# Mutations in a minibinder against pyruvate synthase

Target, pyruvate synthase: MVNMIEIRFHGRGGQGAKSAAQLVAESALDDGKYIQAFPEYGPERSGAPMKTFVRISDTPIKTYQPVVNPNIVIVIDPTLLDSVDVTEGLGKDGILLVNTKYDAKSIKKKTKFGGKVYVVDATKIALETLKRNIPNIAMLGALIKITNIVDISKLKEKIKAMFLKKLGEELTKANIEALMRGYKEVRGE

Starting binder: SPERELIKIILRGMFDIPGFSEEVLKEYIEFLKELAEEYKDKPKIHEFIQFFIEILERELEKRR

Backbone model:
Amino acid sequence: MVNMIEIRFHGRGGQGAKSAAQLVAESALDDGKYIQAFPEYGPERSGAPMKTFVRISDTPIKTYQPVVNPNIVIVIDPTLLDSVDVTEGLGKDGILLVNTKYDAKSIKKKTKFGGKVYVVDATKIALETLKRNIPNIAMLGALIKITNIVDISKLKEKIKAMFLKKLGEELTKANIEALMRGYKEVRGE
Amino acid sequence: SPERELIKIILRGMFDIPGFSEEVLKEYIEFLKELAEEYKDKPKIHEFIQFFIEILERELEKRR
């Protein structure tokens, strides 16, 4: 049984929205879990491929090492599939979750990943719910469906609490709809 | 809890580091060391801060 979950997110720098990594880590912290979360630090690169990392554990996390062998890889920006080895360090017992309109079999073939592949068209969900290409929340919904690393009901409450003052009722409701669609629409091979 | 809220504040700041130049990394490391001393009697926060110090020092070492 896995005692610690290690997640790597692939996105691009300078995208402006809070990363899904930050939100899932804070939600796990509110559930009483031990967490580590950090972006890849390095030379400043606007718009370039960027990684973020999350560890979640029921016990104190004693390692300070980078995440090099994740259990779960999440590809938020599908254009990275053409230029980044998103499966690096991901073992065949791991999970690859990709924002894409294509099916899991196509992604499995493209990446040559031998483990479990899941897909969700988080971009389409975001455009239909938020009227903007901000797929991060739908990707979180998909992640929670697959892994149940945090309680979906508590994540909904956290999104409402964090977003209501900043975005107002309508956009907060749209973000919750995006989350729940990601949760319902994620599919595997 | 107040401890969890402080951890969230630190986390959010570390995600918002402007630039990743060697000078920025050094400045953030010194800030985190001062913060760790301030919270040395709070093990969960102290360990959380020490994690970021180690990560940033490792990034600085890569640039030699």

All structures and outcomes here are computed predictions, and none has been tested in the laboratory.

## K62R

K62R scored above the starting design and became the current lead. In the binder's third helix, Lys62 had made no consistent target contact, and Arg62 only grazed the target's Gly42. Binder Arg63 gained a hydrogen bond to the backbone of target Tyr41, while binder Arg58 left target Gln65, so the benefit may have been indirect.

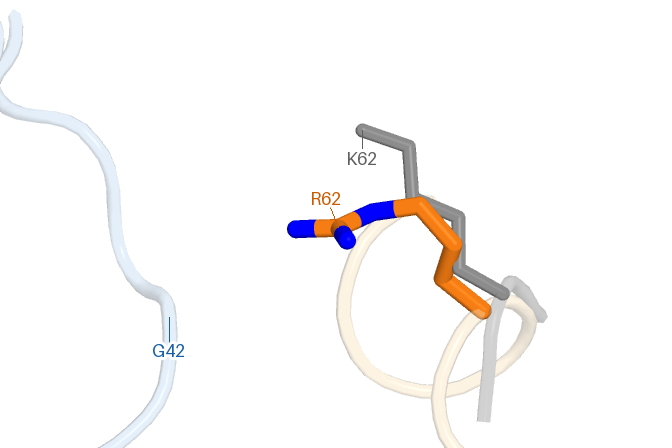
K62R near Gly42, with the old side chain gray, the new one orange and target residues blue. Here and below, any dashes link polar atoms that lie close in one sampled model; only those that persist from model to model count as bonds in the text.

## F15W

F15W was predicted to impair binding severely. Phe15, in the binder's first helix, had packed against the target's Lys18, Ala21, Gln22 and Ala37 through Pro39. Tryptophan reached target Thr52 and hydrogen-bonded to Gln22 but lost Ala21 and Ala37, and binder Phe20 left target Tyr41. The larger ring may have fitted only by displacing its surroundings.

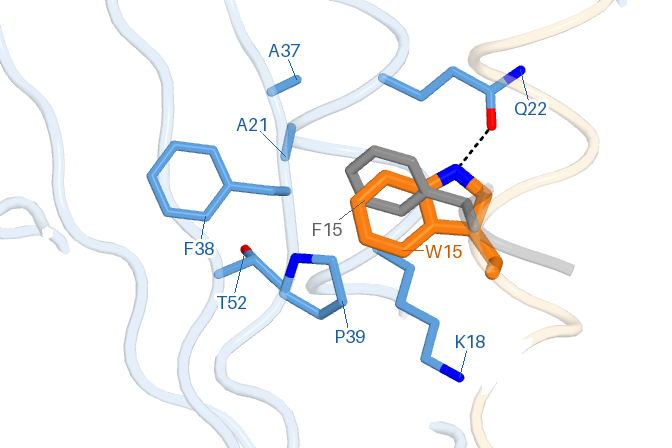
F15W among target Lys18, Gln22, Phe38, Pro39 and Thr52.

## F48K + Q50M

This candidate scored far below the current lead. In the third helix, Phe48 had packed on the target's Ile35, whereas Lys48 hydrogen-bonded to its backbone. Met50 lost the contact Gln50 had made with target Tyr64. Trading hydrophobic packing for a charged side chain was plausibly costly, but neither mutation was tested alone.

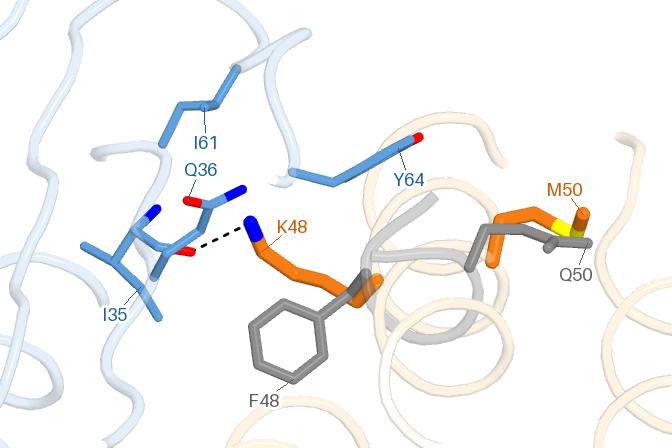
F48K + Q50M with target Ile35, Gln36, Ile61 and Tyr64.

## K8E

K8E was predicted to diminish binding sharply, and no reliable pose emerged. Lys8, in the first helix, had lain against the target's Glu26 and Leu29 and formed a salt bridge with Asp30. Despite the nearby target Lys158, this patch appeared to prefer a positive charge, and glutamate would have faced acidic neighbors.

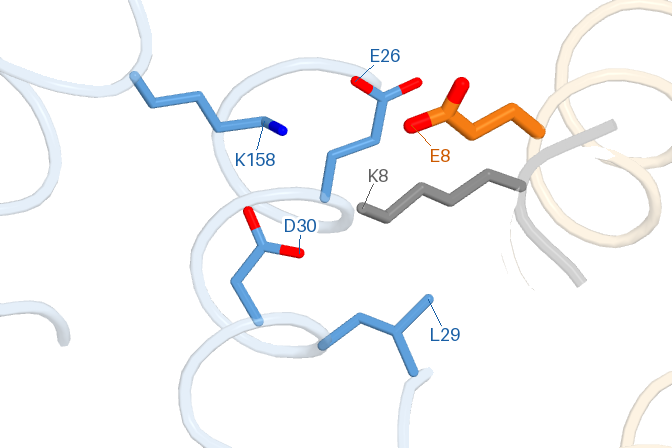
K8E with target Glu26, Leu29, Asp30 and Lys158.

## F15L + E54Q

F15L + E54Q was predicted to improve binding and became the current lead, retaining K62R. Leu15 covered less of the target than phenylalanine had, but it still packed on Gln22 and Phe38, and its backbone hydrogen-bonded to target Lys18. In the third helix, Gln54 shed a negative charge while keeping the contact with target Tyr64. Binder Arg58 regained target Gln65, and Arg63 reached target Pro43. A smaller residue at 15 may have let the helix settle better, though the gain could not be assigned to either mutation.

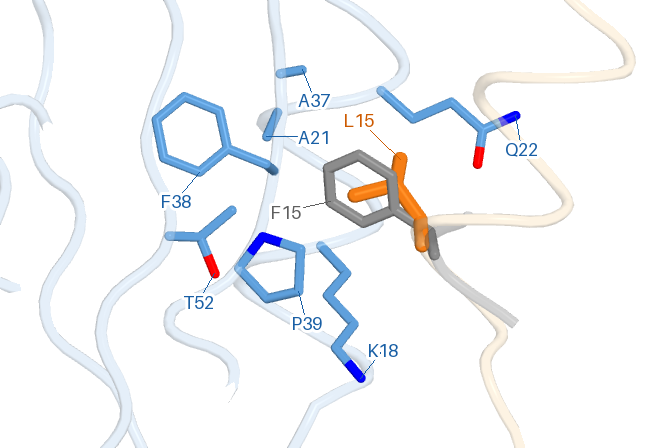
F15L among target Lys18, Gln22, Ala37, Phe38 and Pro39.

## K8Y

K8Y scored far below the current lead, and its placement on the target was uncertain. Tyrosine offered a packing surface but could not replace the salt bridge to target Asp30. Together with K8E, this suggested that merely avoiding a negative charge here was not enough.

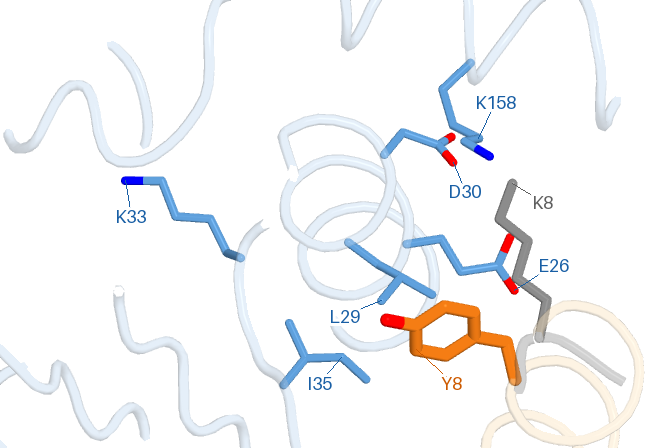
K8Y near target Glu26, Leu29 and Asp30, with the variant overlaid on the earlier design's pose.

## K8Y + L11I

This pair was predicted to impair binding greatly, again without a dependable pose. It removed the Lys8 salt bridge and altered Leu11, which had rested on the target's Ala37 one helical turn away. K8Y alone had behaved similarly, so little could be learned about isoleucine.

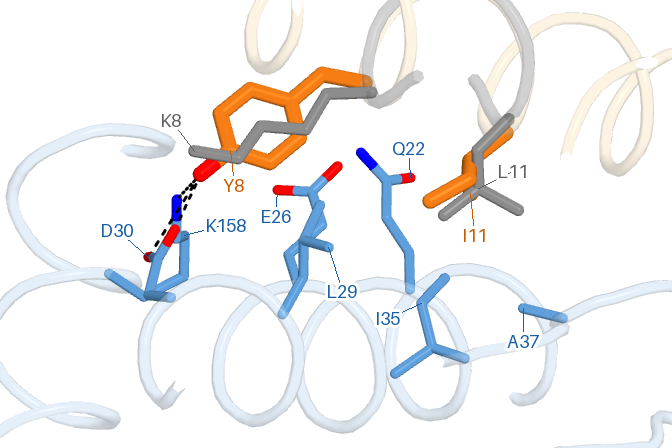
K8Y + L11I with target Glu26, Leu29, Asp30, Ile35 and Ala37.

## M14S

M14S was predicted to diminish binding substantially. Met14, in the first helix, had made a backbone hydrogen bond to the target's Tyr41. Ser14 lacked it and only brushed target Ala37, Phe38 and Pro39, while binder Phe20 lost target Tyr41 and Gly42. Serine has the same backbone groups, so methionine's bulk and helix preference had probably helped hold this region in position.

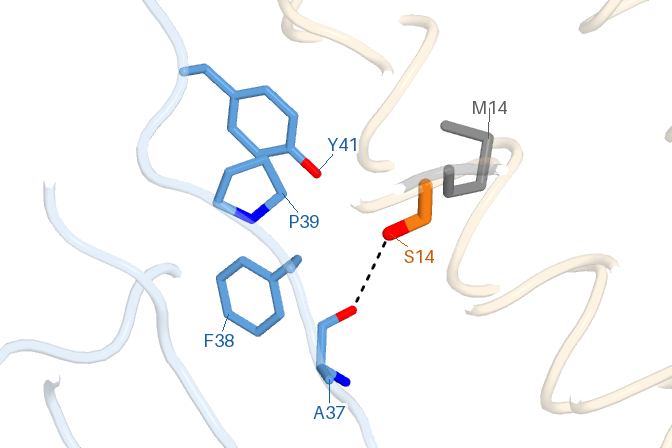
M14S beside target Ala37, Phe38, Pro39 and Tyr41.

## P18F

P18F scored far below the current lead. Pro18, in the loop after the first helix, had no stable target contact, whereas Phe18 packed along the target's Pro39 through Gly42 and against Met50. However, the Met14 hydrogen bond disappeared, as did binder Phe20's contacts with target Tyr41 and Gly42. Proline's rigidity may have shaped the loop, or the new ring may have crowded out its neighbors.

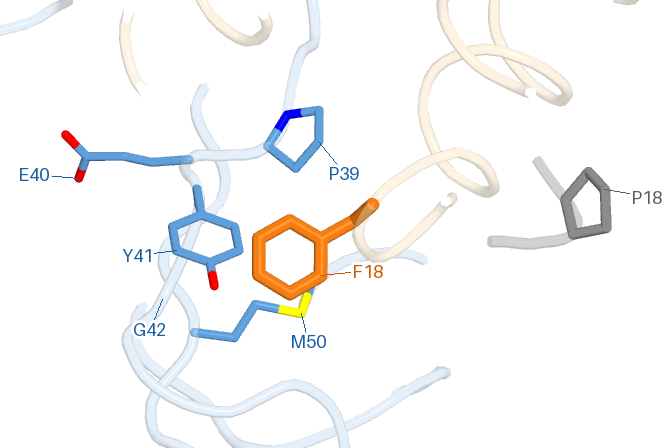
P18F near target Pro39, Tyr41 and Met50, with the old binder overlaid on the new pose.

## E47L

E47L was predicted to impair binding markedly. Glu47, in the third helix, had skimmed the target's Ile61, Lys62 and Tyr64, while leucine packed on target Pro60. Binder Phe20, Ile55 and Arg58 lost target Gly42, Phe38 and Gln65, respectively. An acid may have suited the vicinity of target Lys62, but such faint original contacts did not explain the size of the drop.

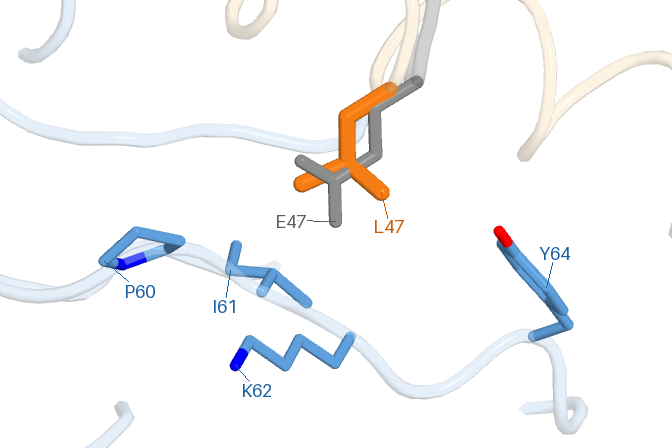
E47L with target Pro60, Ile61, Lys62 and Tyr64.

## L11I + P18F

This candidate scored far below the current lead and yielded no trustworthy pose. It changed both the leucine on target Ala37 and the loop proline. P18F had been damaging alone, and without a pose the contribution of L11I remained unclear.

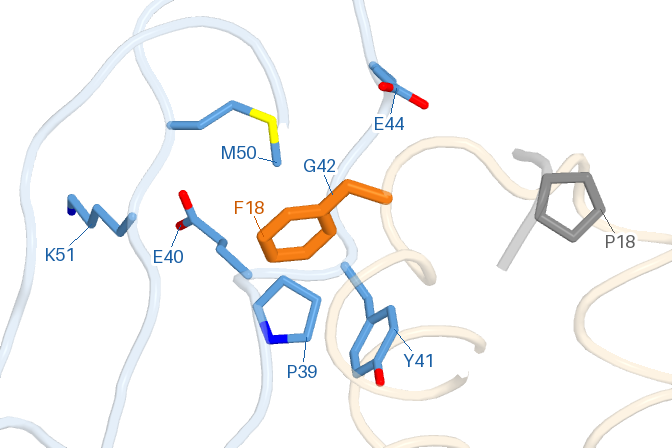
P18F near target Pro39, Glu40, Tyr41 and Gly42, with the variant overlaid on the earlier design's pose.

## L11I

On its own, L11I was predicted to diminish binding considerably. Isoleucine kept target Ala37 and added Ile35, and binder Pro18 gained contacts with target Pro39 and Glu44. Yet the backbone hydrogen bonds from binder Met14 to target Tyr41 and from Leu15 to target Lys18 both vanished. Isoleucine branches closer to the backbone than leucine, which may have shifted the first helix.

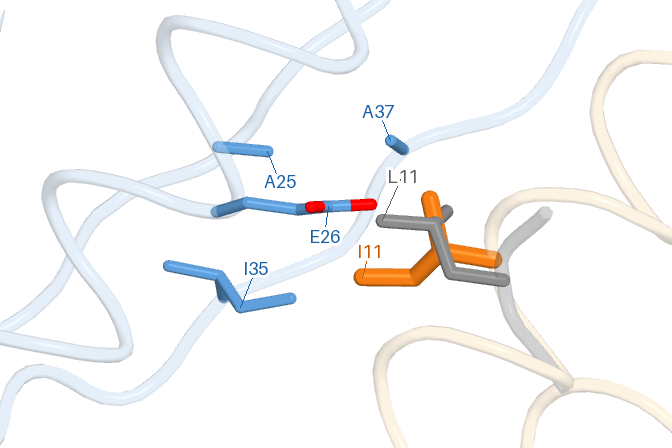
L11I among target Ala25, Glu26, Ile35 and Ala37.

## L15Y + E47W

L15Y + E47W scored far below the current lead. Tyr15 packed more broadly than leucine and hydrogen-bonded to the target's Thr52 and Phe38 backbone, but lost the backbone bond to target Lys18. Trp47 lay against target Pro60 and Lys62. Meanwhile, binder Phe20 left target Tyr41 and Gly42. The result echoed both F15W and E47L, so either mutation could have been responsible.

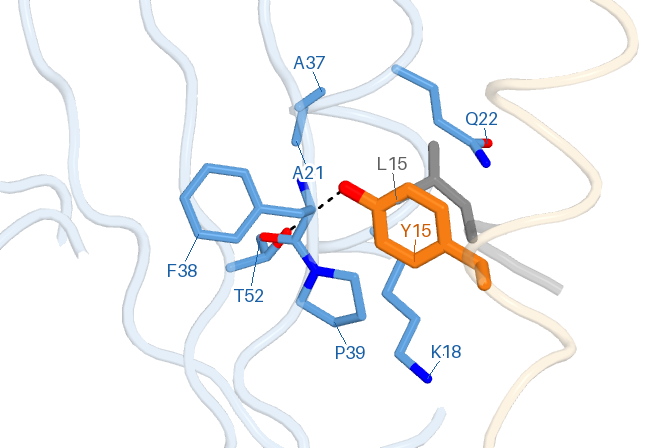
L15Y among target Lys18, Gln22, Phe38, Pro39 and Thr52.

## I55V

I55V scored about level with the current lead and was not carried forward. Ile55, in the third helix, had packed on the target's Phe38 and Tyr41, and the shorter valine retained only Tyr41. The Phe38 contact seemed dispensable, perhaps because binder Leu15 and Phe51 also covered that ring.

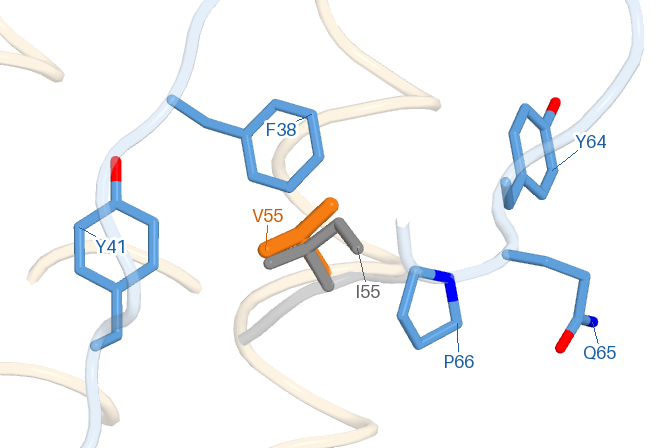
I55V with target Phe38, Tyr41 and Tyr64.

## I17V + P18F

These loop mutations were predicted to impair binding heavily. Val17 lost the contact isoleucine had made with the target's Tyr41, while Phe18 packed on target Pro39 and Tyr41. Binder Arg58 gained a hydrogen bond to that tyrosine, but Met14 and Phe20 let go of it. Shortening residue 17 did not rescue P18F, and its own effect remained unknown.

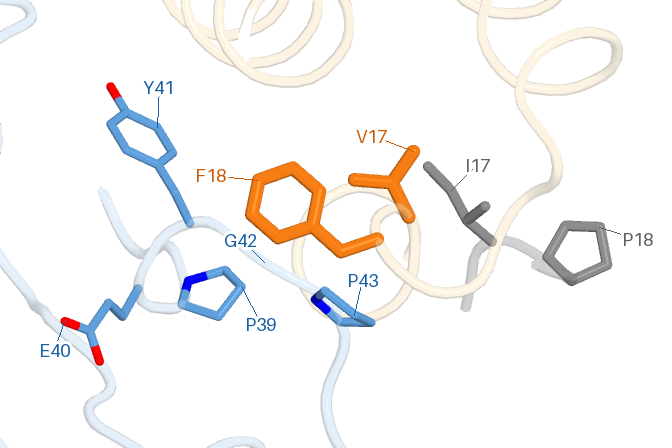
I17V + P18F beside target Pro39 through Pro43, with the old binder overlaid on the new pose.

## E59D

E59D scored far below the current lead despite preserving the charge. Like Glu59, Asp59 packed on the target's Tyr41 from the third helix. However, binder Phe20 lost target Tyr41 and Gly42, and Arg63 lost its hydrogen bond to the Tyr41 backbone. Aspartate's shorter reach and weaker helix preference may have unsettled this cluster.

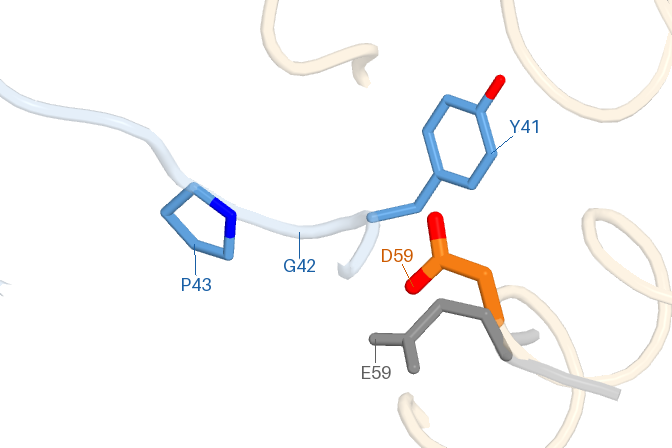
E59D with target Tyr41, Gly42 and Pro43.

## K8Y + Q50E

K8Y + Q50E was predicted to diminish binding steeply, and no credible pose was found. Gln50 had by then only grazed the target's Tyr64. Losing the Lys8 salt bridge to target Asp30 was a sufficient explanation, leaving Q50E unresolved.

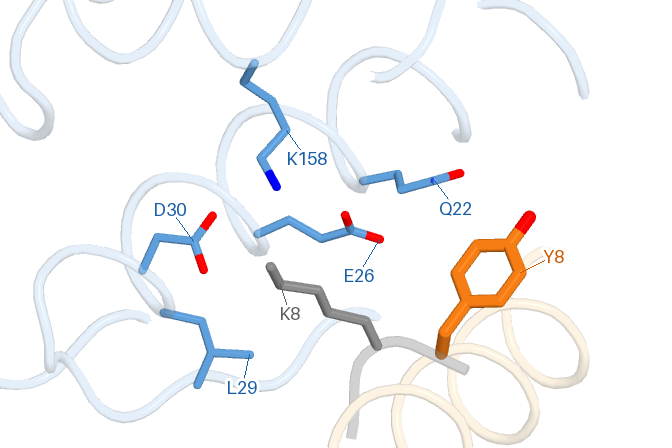
K8Y near target Glu26, Leu29 and Asp30, with the variant superimposed on the earlier design's pose.

## The final design

The best design combined F15L + E54Q + K62R. It scored far above the starting binder, and its interface was predicted with confidence.

Final binder: SPERELIKIILRGMLDIPGFSEEVLKEYIEFLKELAEEYKDKPKIHEFIQFFIQILERELERRR

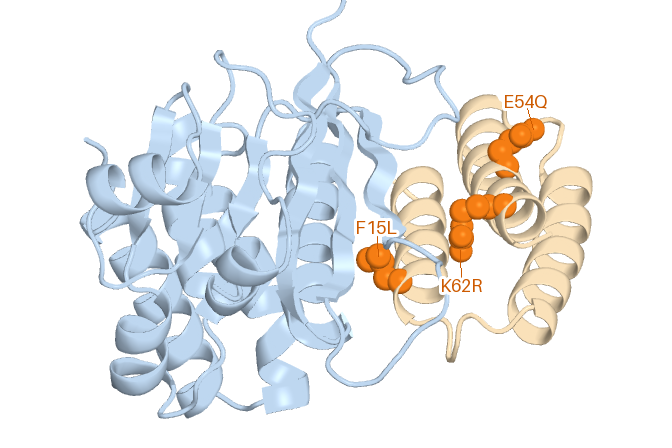
The final complex, with the target pale blue, the binder pale orange and side chains that differ from the start shown as orange spheres.

## What this target wants

Along the first helix, the predictions favored Lys8 facing the target's Glu26 and Asp30, Leu11 on target Ala37, and methionine rather than serine at 14. Leucine at 15, against target Gln22 and Phe38, belonged to the best design, whereas candidates with tryptophan or tyrosine there scored much lower.

The target's Tyr41 was a hub, contacted by binder Met14, Ile17, Phe20, Ile55, Leu56, Glu59 and Arg63. The predictions favored keeping Pro18 and Glu59 and having arginine at 62, while position 55 tolerated valine. Further along the target, binder Phe48 covered Ile35, Phe51 packed on Gln36, Phe38 and Tyr64, and Gln54 and Arg58 also met Tyr64. Glutamate was preferred to hydrophobic residues at binder position 47.

The predictions argued against removing the positive charge at 8, adding a ring at 18, or assuming that swaps such as L11I and E59D were harmless. New contacts did not compensate when the binder's Phe20 packing or Met14 hydrogen bond was lost, so the models favored preserving the arrangement around target Tyr41 over enlarging the interface.